# Side-chain swaps in a minibinder against a bacterial isochorismatase-like protein

The surface that this binder covered was a patchwork of helices and loops on a bacterial isochorismatase-like domain-containing protein. Valines and prolines offered nonpolar footholds there, with polar and charged side chains scattered among them.

Target sequence: MATIREGNKAALVVVDVQVGVVNEAWDAARIIGNIAHVVERARAENVPVLWVQHTDEELPTDSPQWQWVPELVPAADEPRIHKQFNSSFEQTSLAEELAVREVSHIVLAGAATNWCIRATAYAALERGYDLTLISDGHTTGTIELESGTTIEAAAIVKELNIAMQWLSYPGRTNNTARAEQIDFAQPGGAQ

Starting minibinder, 65 residues: RIPFDEFAEYVLARFENADPGNPGLVSAYLRFMDRFRESGFFDEMTPEQQERFLSAYERLKRLLS

The predicted pose of the binder on its target:
């Protein structure tokens, strides 16, 4: 439990699992299925699920590409937060929605690993939350370089998982958990 | 940007290939399909895509009955 933030609850924050973000993402079917499983687990355990949805010129509101993937359907009582920048905290109501629910621990899943997930994860830790990244619940695309070599999406995913296990912060925790092993009562305790 | 036709094929493939042994997924797809009709996206589909959509919808409903 975070010692900097008041509150003693966990929340699941699902970021940008939208058609236009994940349609060509690495191993998308498996990752989306894992996210859907974590959402079902959170609901069954009465853990709040907060949905963050990105909008920009490539992802216009109400467009086909802006839609959540069919596997993920926000419930009426689950907050839906719209963002325009990489961090889910930037110019959004996310911090307020977490505070009213007495949340001190964020369980994070979504896309893209090296963009909005990284930005949101680091912002959460800097703001004093405990953070558990669902290690098999985030994805991204492979970056193709002009030389013809690539920065593989699987490597990008692995790198962030390693970072979340090894970063050092006072008075809060950072860790990973697989979707099948997440324990919302002790998110960082399940390996 | 994703052209509408590619988006339509993307979602249809998921509905048509849904695992009948996964009622949670089937239920999620049916809820998505209800919103898809309400949003006006269904009207933008070609007649062939619309037929596929309706056929998949009826099949998925039967899986949950």
């Amino acid at each position: 439990m975070a010692t900097i933030r008041e509150g003693n609850k966990a929340a699941l924050v699902v970021v940008d699992v939208q058609v236009g973000v994940v349609n060509e993402a690495w191993d998308a079917a498996r990752i989306i299925g894992n996210i859907a499983h974590v959402v079902e687990r959170a609901r069954a355990e009465n853990v709040p699920v907060l949905w963050v949805q990105h909008t920009d010129e490539e992802l216009p509101t109400d467009s086909p590409q802006w839609q959540w993937v069919p596997e993920l359907v926000p419930a009426a009582d689950e907050p839906r937060i719209h963002k325009q920048f990489n961090s889910s905290f930037e110019q959004t109501s996310l911090a307020e929605e977490l505070a009213v629910r007495e949340v001190s621990h964020i369980v994070l899943a979504g896309a893209a690993t090296n963009w909005c997930i990284r930005a949101t994860a680091y912002a959460a830790l800097e703001r004093g939350y405990d953070l558990t990244l669902i290690s098999d619940g985030h994805t991204t695309g492979t970056i193709e370089l002009e030389s013809g070599t690539t920065i593989e999406a699987a490597a990008i995913v692995k790198e962030l998982n390693i970072a979340m296990q090894w970063l050092s912060y006072p008075g809060r925790t950072n860790n990973t958990a697989r979707a099948e092993q997440i324990d919302f009562a002790q998110p960082g305790g399940a390996q | 940007r994703i052209p509408f036709d590619e988006f339509a094929e993307y979602v249809l493939a998921r509905f048509e290939n849904a695992d009948p042994g996964n009622p949670g997924l089937v239920s999620a797809y049916l809820r998505f399909m209800d919103r898809f009709r309400e949003s006006g996206f269904f009207d933008e589909m070609t007649p062939e895509q619309q037929e596929r959509f309706l056929s998949a919808y009826e099949r998925l409903k039967r899986l949950l009955s």

In the starting design, the binder's N-terminal loop and first helix lay against target Val19 and Asn23. Its first and second helices both met the target loop carrying Pro70 and Glu71, while its third helix reached target Pro64 and Gln67.

All structures and outcomes here reflect how a prediction model saw the interface, and none came from an experiment. Each trial made one swap in the best design so far, called the baseline.

## Trial 1: Phe32 to Met

Binder Phe32, in the second helix, rested against target Pro70 and was swapped for methionine. The prediction was that, if tested, this variant would come out far behind the baseline.

No reliable placement of the binder emerged, so there were no new contacts to interpret. Aromatic rings often stack well on proline, and a flexible methionine probably could not supply the same flat surface. Phe32 was kept.

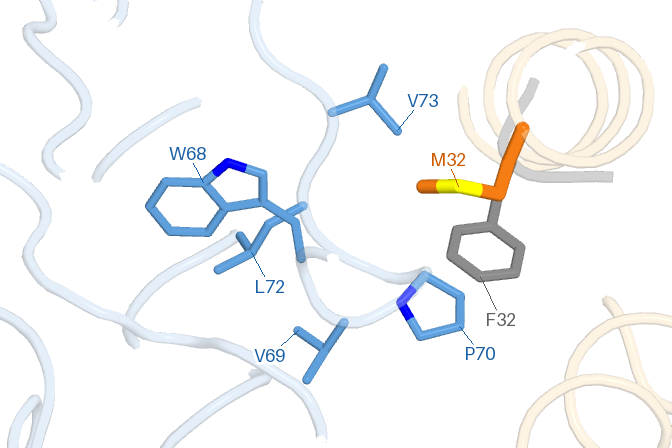
Phe32 to Met is shown with the old side chain in gray, the new one in orange, and target Trp68, Val69, Pro70, Leu72 and Val73 in blue. The close-ups each come from a single predicted structure, whose polar contacts are dashed; the discussion ignores those that don't recur across predictions.

## Trial 2: Arg35 to Gln

Binder Arg35, also in the second helix, sat close to another positive charge, target Arg80. With glutamine in its place, binding was computed to be tighter.

Gln35 only grazed target Val73, so new packing was an unlikely explanation. More plausibly, the neutral side chain removed a repulsion while keeping the position polar. Gln35 entered the baseline.

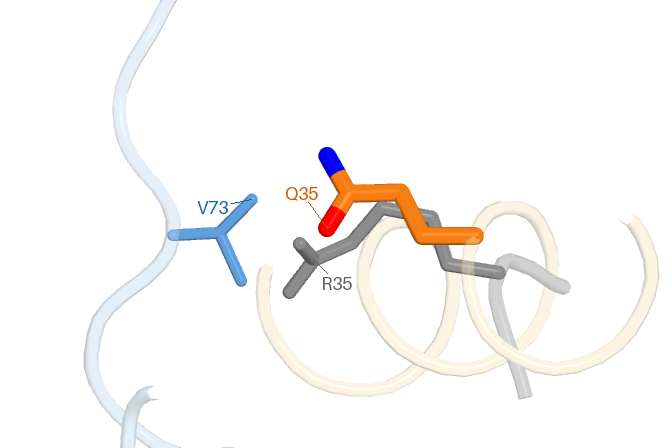
Arg35 to Gln is shown beside target Val73.

## Trial 3: Ile2 to Met

This trial examined methionine in place of binder Ile2, a loop residue that touched target Val19, Asn23 and Gln65. Predicted binding was enhanced by the swap.

Met2 lay against Val19 and Asn23 and added no new partner, so the contacts did not explain the gain. An unbranched, flexible side chain may simply have settled more comfortably on this patch. Met2 was carried forward.

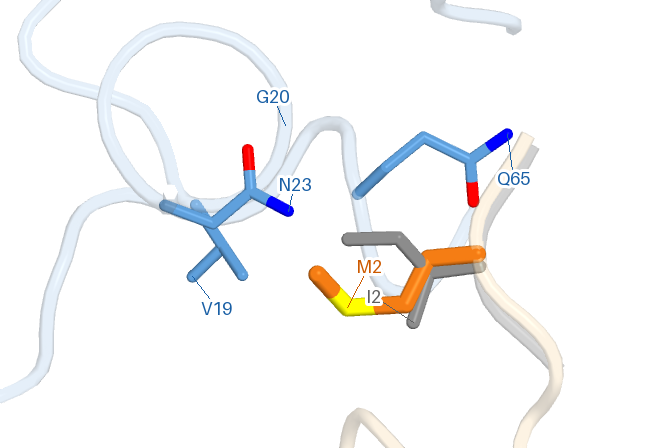
Ile2 to Met is shown with target Val19, Gly20, Asn23 and Gln65.

## Trial 4: Phe32 to Leu

Leucine replaced binder Phe32, the second-helix ring that leaned on target Pro70. In a test, this design would be expected to trail the baseline by a wide margin.

The binder's position on the target became uncertain. Leucine is hydrophobic and well suited to helices, which suggested that those properties were not enough without the size or shape of the ring. The swap was dropped.

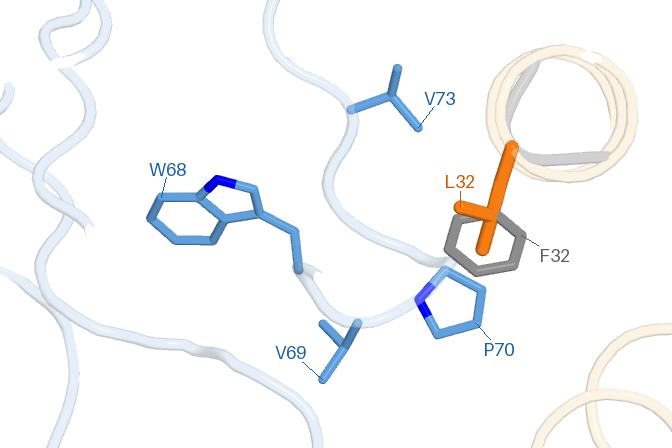
Phe32 to Leu is shown with the variant laid onto the earlier design's pose, near target Trp68, Val69, Pro70 and Val73.

## Trial 5: Tyr10 to Leu

Binder Tyr10, in the first helix, lay across target Val19 and Asn23. The computation for leucine at this position gave much weaker binding.

Leu10 made only glancing contact with the same residues. The shorter side chain apparently could not fill the space between the helix and the target, and Tyr10 stayed.

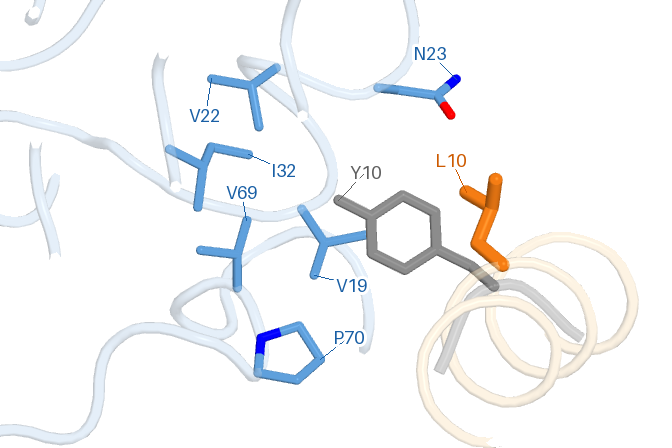
Tyr10 to Leu is shown among target Val19, Val22, Asn23, Ile32, Val69 and Pro70.

## Trial 6: Met2 to Trp

Here binder Met2, which touched target Val19 and Asn23 from the N-terminal loop, became tryptophan. Modelled binding was greatly diminished.

Trp2 still met both residues, so the cause was not evident from its partners. Given that methionine had outdone both isoleucine and tryptophan, this site may have suited a pliable chain better than a branched one or a bulky, rigid ring. The baseline retained Met2.

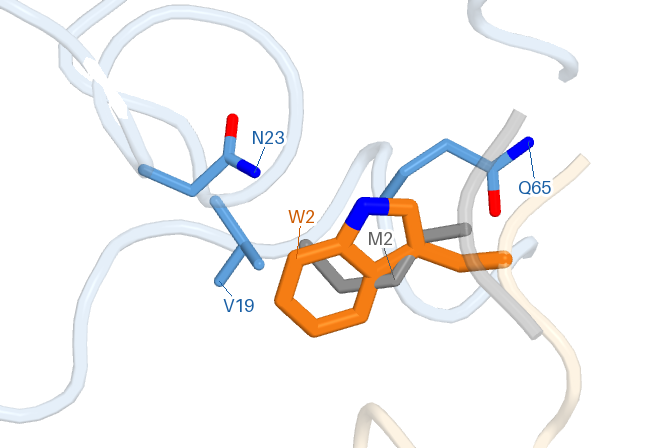
Met2 to Trp is shown with target Val19, Asn23 and Gln65.

## Trial 7: Phe32 to Val

Binder Phe32, in contact with target Pro70, was swapped for valine. Put to a test, the variant was predicted to fall far short of the baseline.

The complex could not be modelled with confidence. Valine is much smaller than phenylalanine and less favorable in a helix, but the simplest inference, which also covered methionine and leucine, was that losing the ring mattered. The baseline was unchanged.

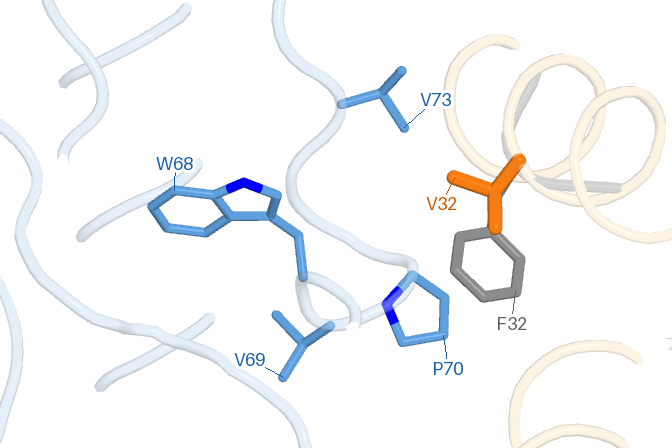
Phe32 to Val is shown with the variant superimposed on the earlier design's pose, beside target Trp68, Val69, Pro70 and Val73.

## Trial 8: Gly24 to Ile

Binder Gly24, near the start of the second helix, only brushed target Glu40. Swapping it for isoleucine yielded tighter computed binding.

Ile24 nestled against Ala36 and Glu40 on a target helix. Glycine has no side chain, so isoleucine probably filled vacant space, where it could meet the alanine methyl group and the nonpolar stem of the glutamate. It may also have steadied the binder's own helix. Ile24 joined Met2 and Gln35 in the baseline.

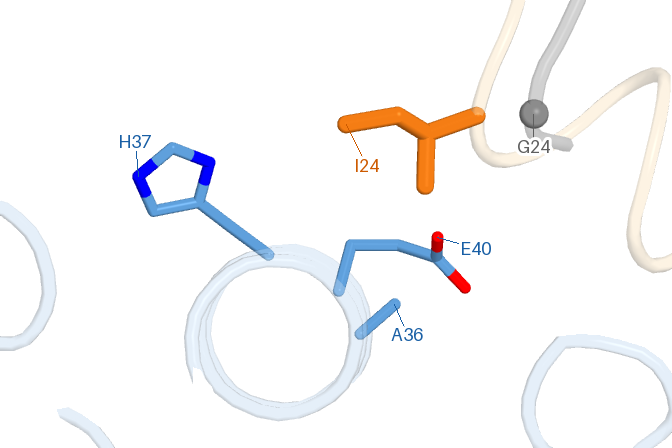
Gly24 to Ile is shown with target Ala36, His37 and Glu40.

## Trial 9: Phe41 to Trp

Tryptophan was examined in place of binder Phe41, which touched target Pro64 and Gln67 from the third helix. Predicted binding was essentially unaffected.

Trp41 kept the contact with Gln67 but lost Pro64, while elsewhere binder Tyr10 came against target Pro70. These changes may have roughly cancelled, and the position seemed to tolerate either aromatic side chain. With no clear gain, Phe41 remained.

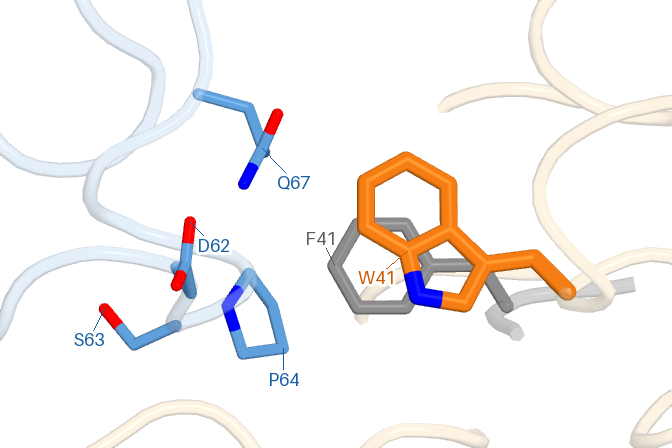
Phe41 to Trp is shown near target Asp62, Ser63, Pro64 and Gln67.

## Trial 10: Phe32 to Val

Valine again replaced binder Phe32, the neighbor of target Pro70, this time in a baseline containing Ile24. The expectation was that, if tested, it would finish far behind that baseline.

Once more, no dependable binding arrangement was found. The packing added by Ile24 evidently could not make up for the missing ring farther along the helix, and Phe32 was retained.

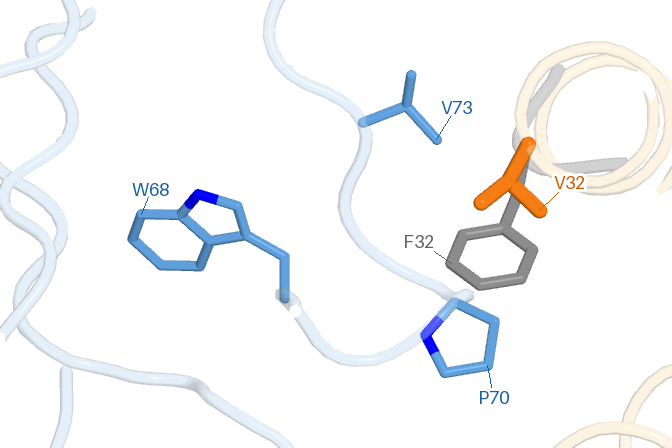
Phe32 to Val is shown with target Trp68, Pro70 and Val73.

## Trial 11: Arg31 to Ile

Binder Arg31, in the second helix, leaned on target Val73 but also lay near the like charge of target Arg43. Weaker binding was computed for isoleucine here.

Ile31 kept the Val73 contact and removed that charge pairing. However, binder Ile24 lost target Ala36, binder Ala28 lost target Glu71, and binder Glu6 came close to the similarly negative target Glu24. A shift in how the binder sat may have cost more than the charge relief gained. Arg31 stayed.

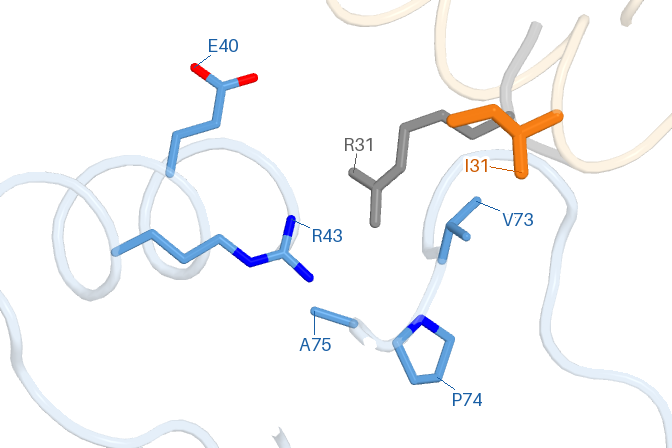
Arg31 to Ile is shown among target Glu40, Arg43, Val73, Pro74 and Ala75.

## Trial 12: Tyr10 to Phe

This trial swapped binder Tyr10 for phenylalanine, removing just the hydroxyl from the ring that covered target Val19 and Asn23. Predicted binding was sharply reduced.

Phe10 touched the same residues, and binder Arg31 even gained a salt bridge to target Glu40, so the contacts left the loss unexplained. The hydroxyl may have suited the partly polar surroundings, although no hydrogen bond from it to the target had been seen. The swap was not kept.

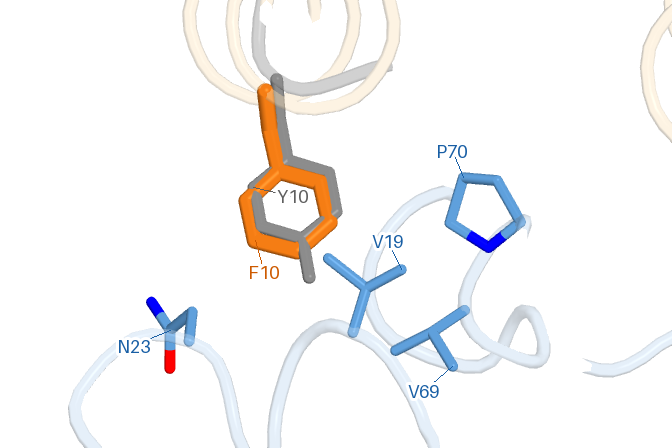
Tyr10 to Phe is shown with target Val19, Asn23, Val69 and Pro70.

## Trial 13: Tyr10 to Trp

Binder Tyr10, still resting on target Val19 and Asn23, next became tryptophan. If tested, this variant would be expected to land well below the baseline.

Trp10 kept those partners and also reached target Val69 and Pro70. Meanwhile, binder Phe7 lost target Gln67, binder Ile24 lost target Ala36, and binder Glu6 approached the like charge of target Glu24. The larger ring may have nudged the binder out of its fit. Together with leucine and phenylalanine, it suggested that the site needed both the dimensions and the hydroxyl of tyrosine, which was retained.

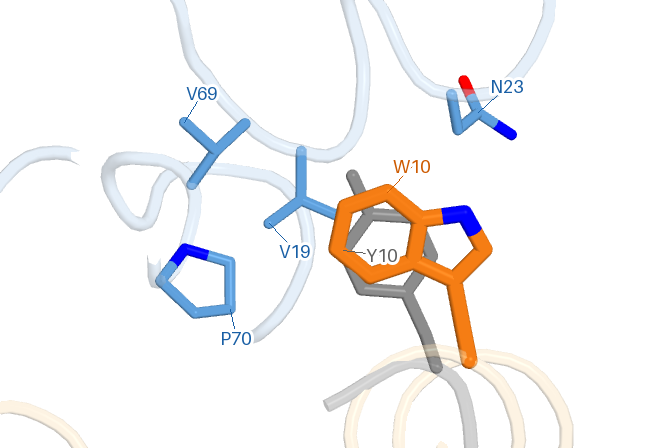
Tyr10 to Trp is shown beside target Val19, Asn23, Val69 and Pro70.

## Trial 14: Tyr29 to Met

Binder Tyr29, in the second helix, pressed against target Pro70 and Glu71 and formed a hydrogen bond to Glu71. For methionine in its place, computed binding was far weaker.

Met29 still touched both residues but lacked the hydrogen bond. Elsewhere, binder Phe32 gained contact with target Val69, and binder Ile24 parted from target Ala36. Tyrosine probably suited this spot by offering a ring to the proline and a hydrogen-bond donor to the glutamate. Tyr29 remained in the baseline.

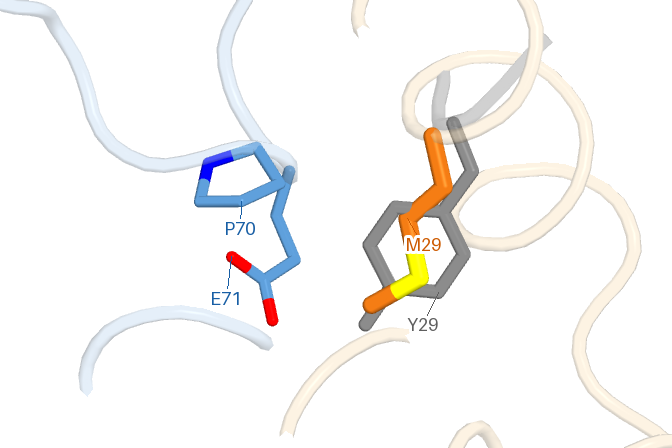
Tyr29 to Met is shown with target Pro70 and Glu71.

## Trial 15: Asn22 to Asp

Aspartate was examined in place of binder Asn22, which lay in the loop before the second helix and had no lasting contact with the target. Modelled binding was strengthened.

Asp22 formed a hydrogen bond to target His37, and nearby binder Ile24 shifted its packing from target Ala36 to His37. A carboxylate is a stronger hydrogen-bond acceptor than an amide, which plausibly helped secure this loop to the histidine. Asp22 was kept.

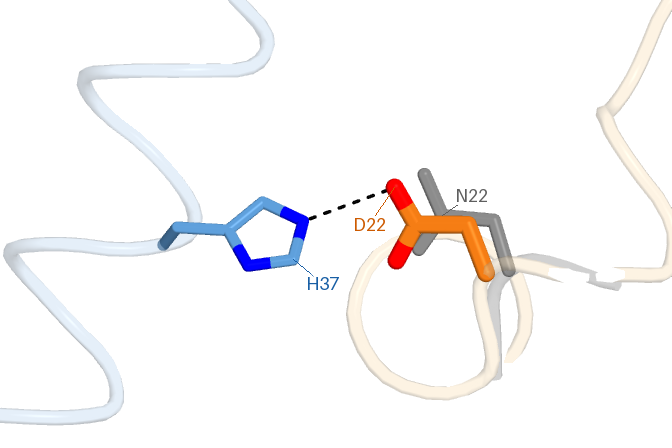
Asn22 to Asp is shown beside target His37.

## The resulting design

The best design overall combined Ile2 to Met, Asn22 to Asp, Gly24 to Ile and Arg35 to Gln. It was predicted to bind far better than the starting design, and its interface was modelled with confidence.

Final sequence: RMPFDEFAEYVLARFENADPGDPILVSAYLRFMDQFRESGFFDEMTPEQQERFLSAYERLKRLLS

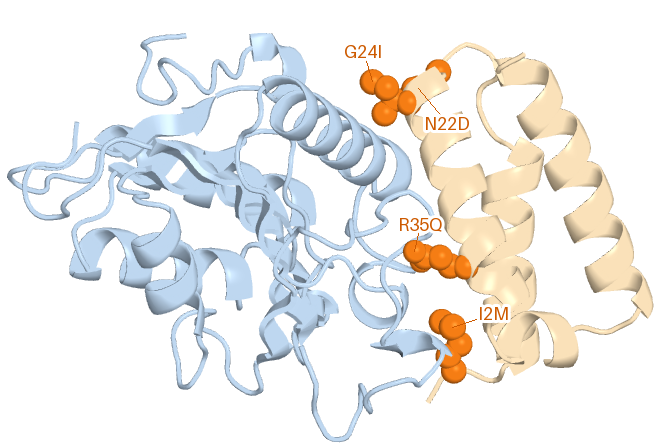
The whole final complex is shown with the target in pale blue, the binder in pale orange, and the side chains that differ from the start as orange spheres.

## What this target wanted from a binder

The predictions favored an aromatic core on the binder: Phe32 against target Pro70, Tyr29 against Pro70 and hydrogen-bonded to Glu71, and Tyr10 over Val19 and Asn23. Every replacement tried at these positions brought a large predicted loss, even the other aromatics at position 10. Binder Phe7, Val11, Phe15 and Leu25 added packing, and Arg14 formed a salt bridge to target Glu71, but none of these was varied.

The predicted gains came around that core. They favored a flexible nonpolar chain at binder position 2, a charged acceptor for target His37 at position 22, a hydrophobic side chain reaching the target helix at position 24, and a neutral residue at position 35. Position 41 accepted either phenylalanine or tryptophan.

The predictions argued against removing the core rings, placing tryptophan at binder position 2 or 10, and putting a positive charge near target Arg80. Removing a like charge was no guarantee, however: at binder position 31, arginine was favored over isoleucine, perhaps because it preserved the packing elsewhere.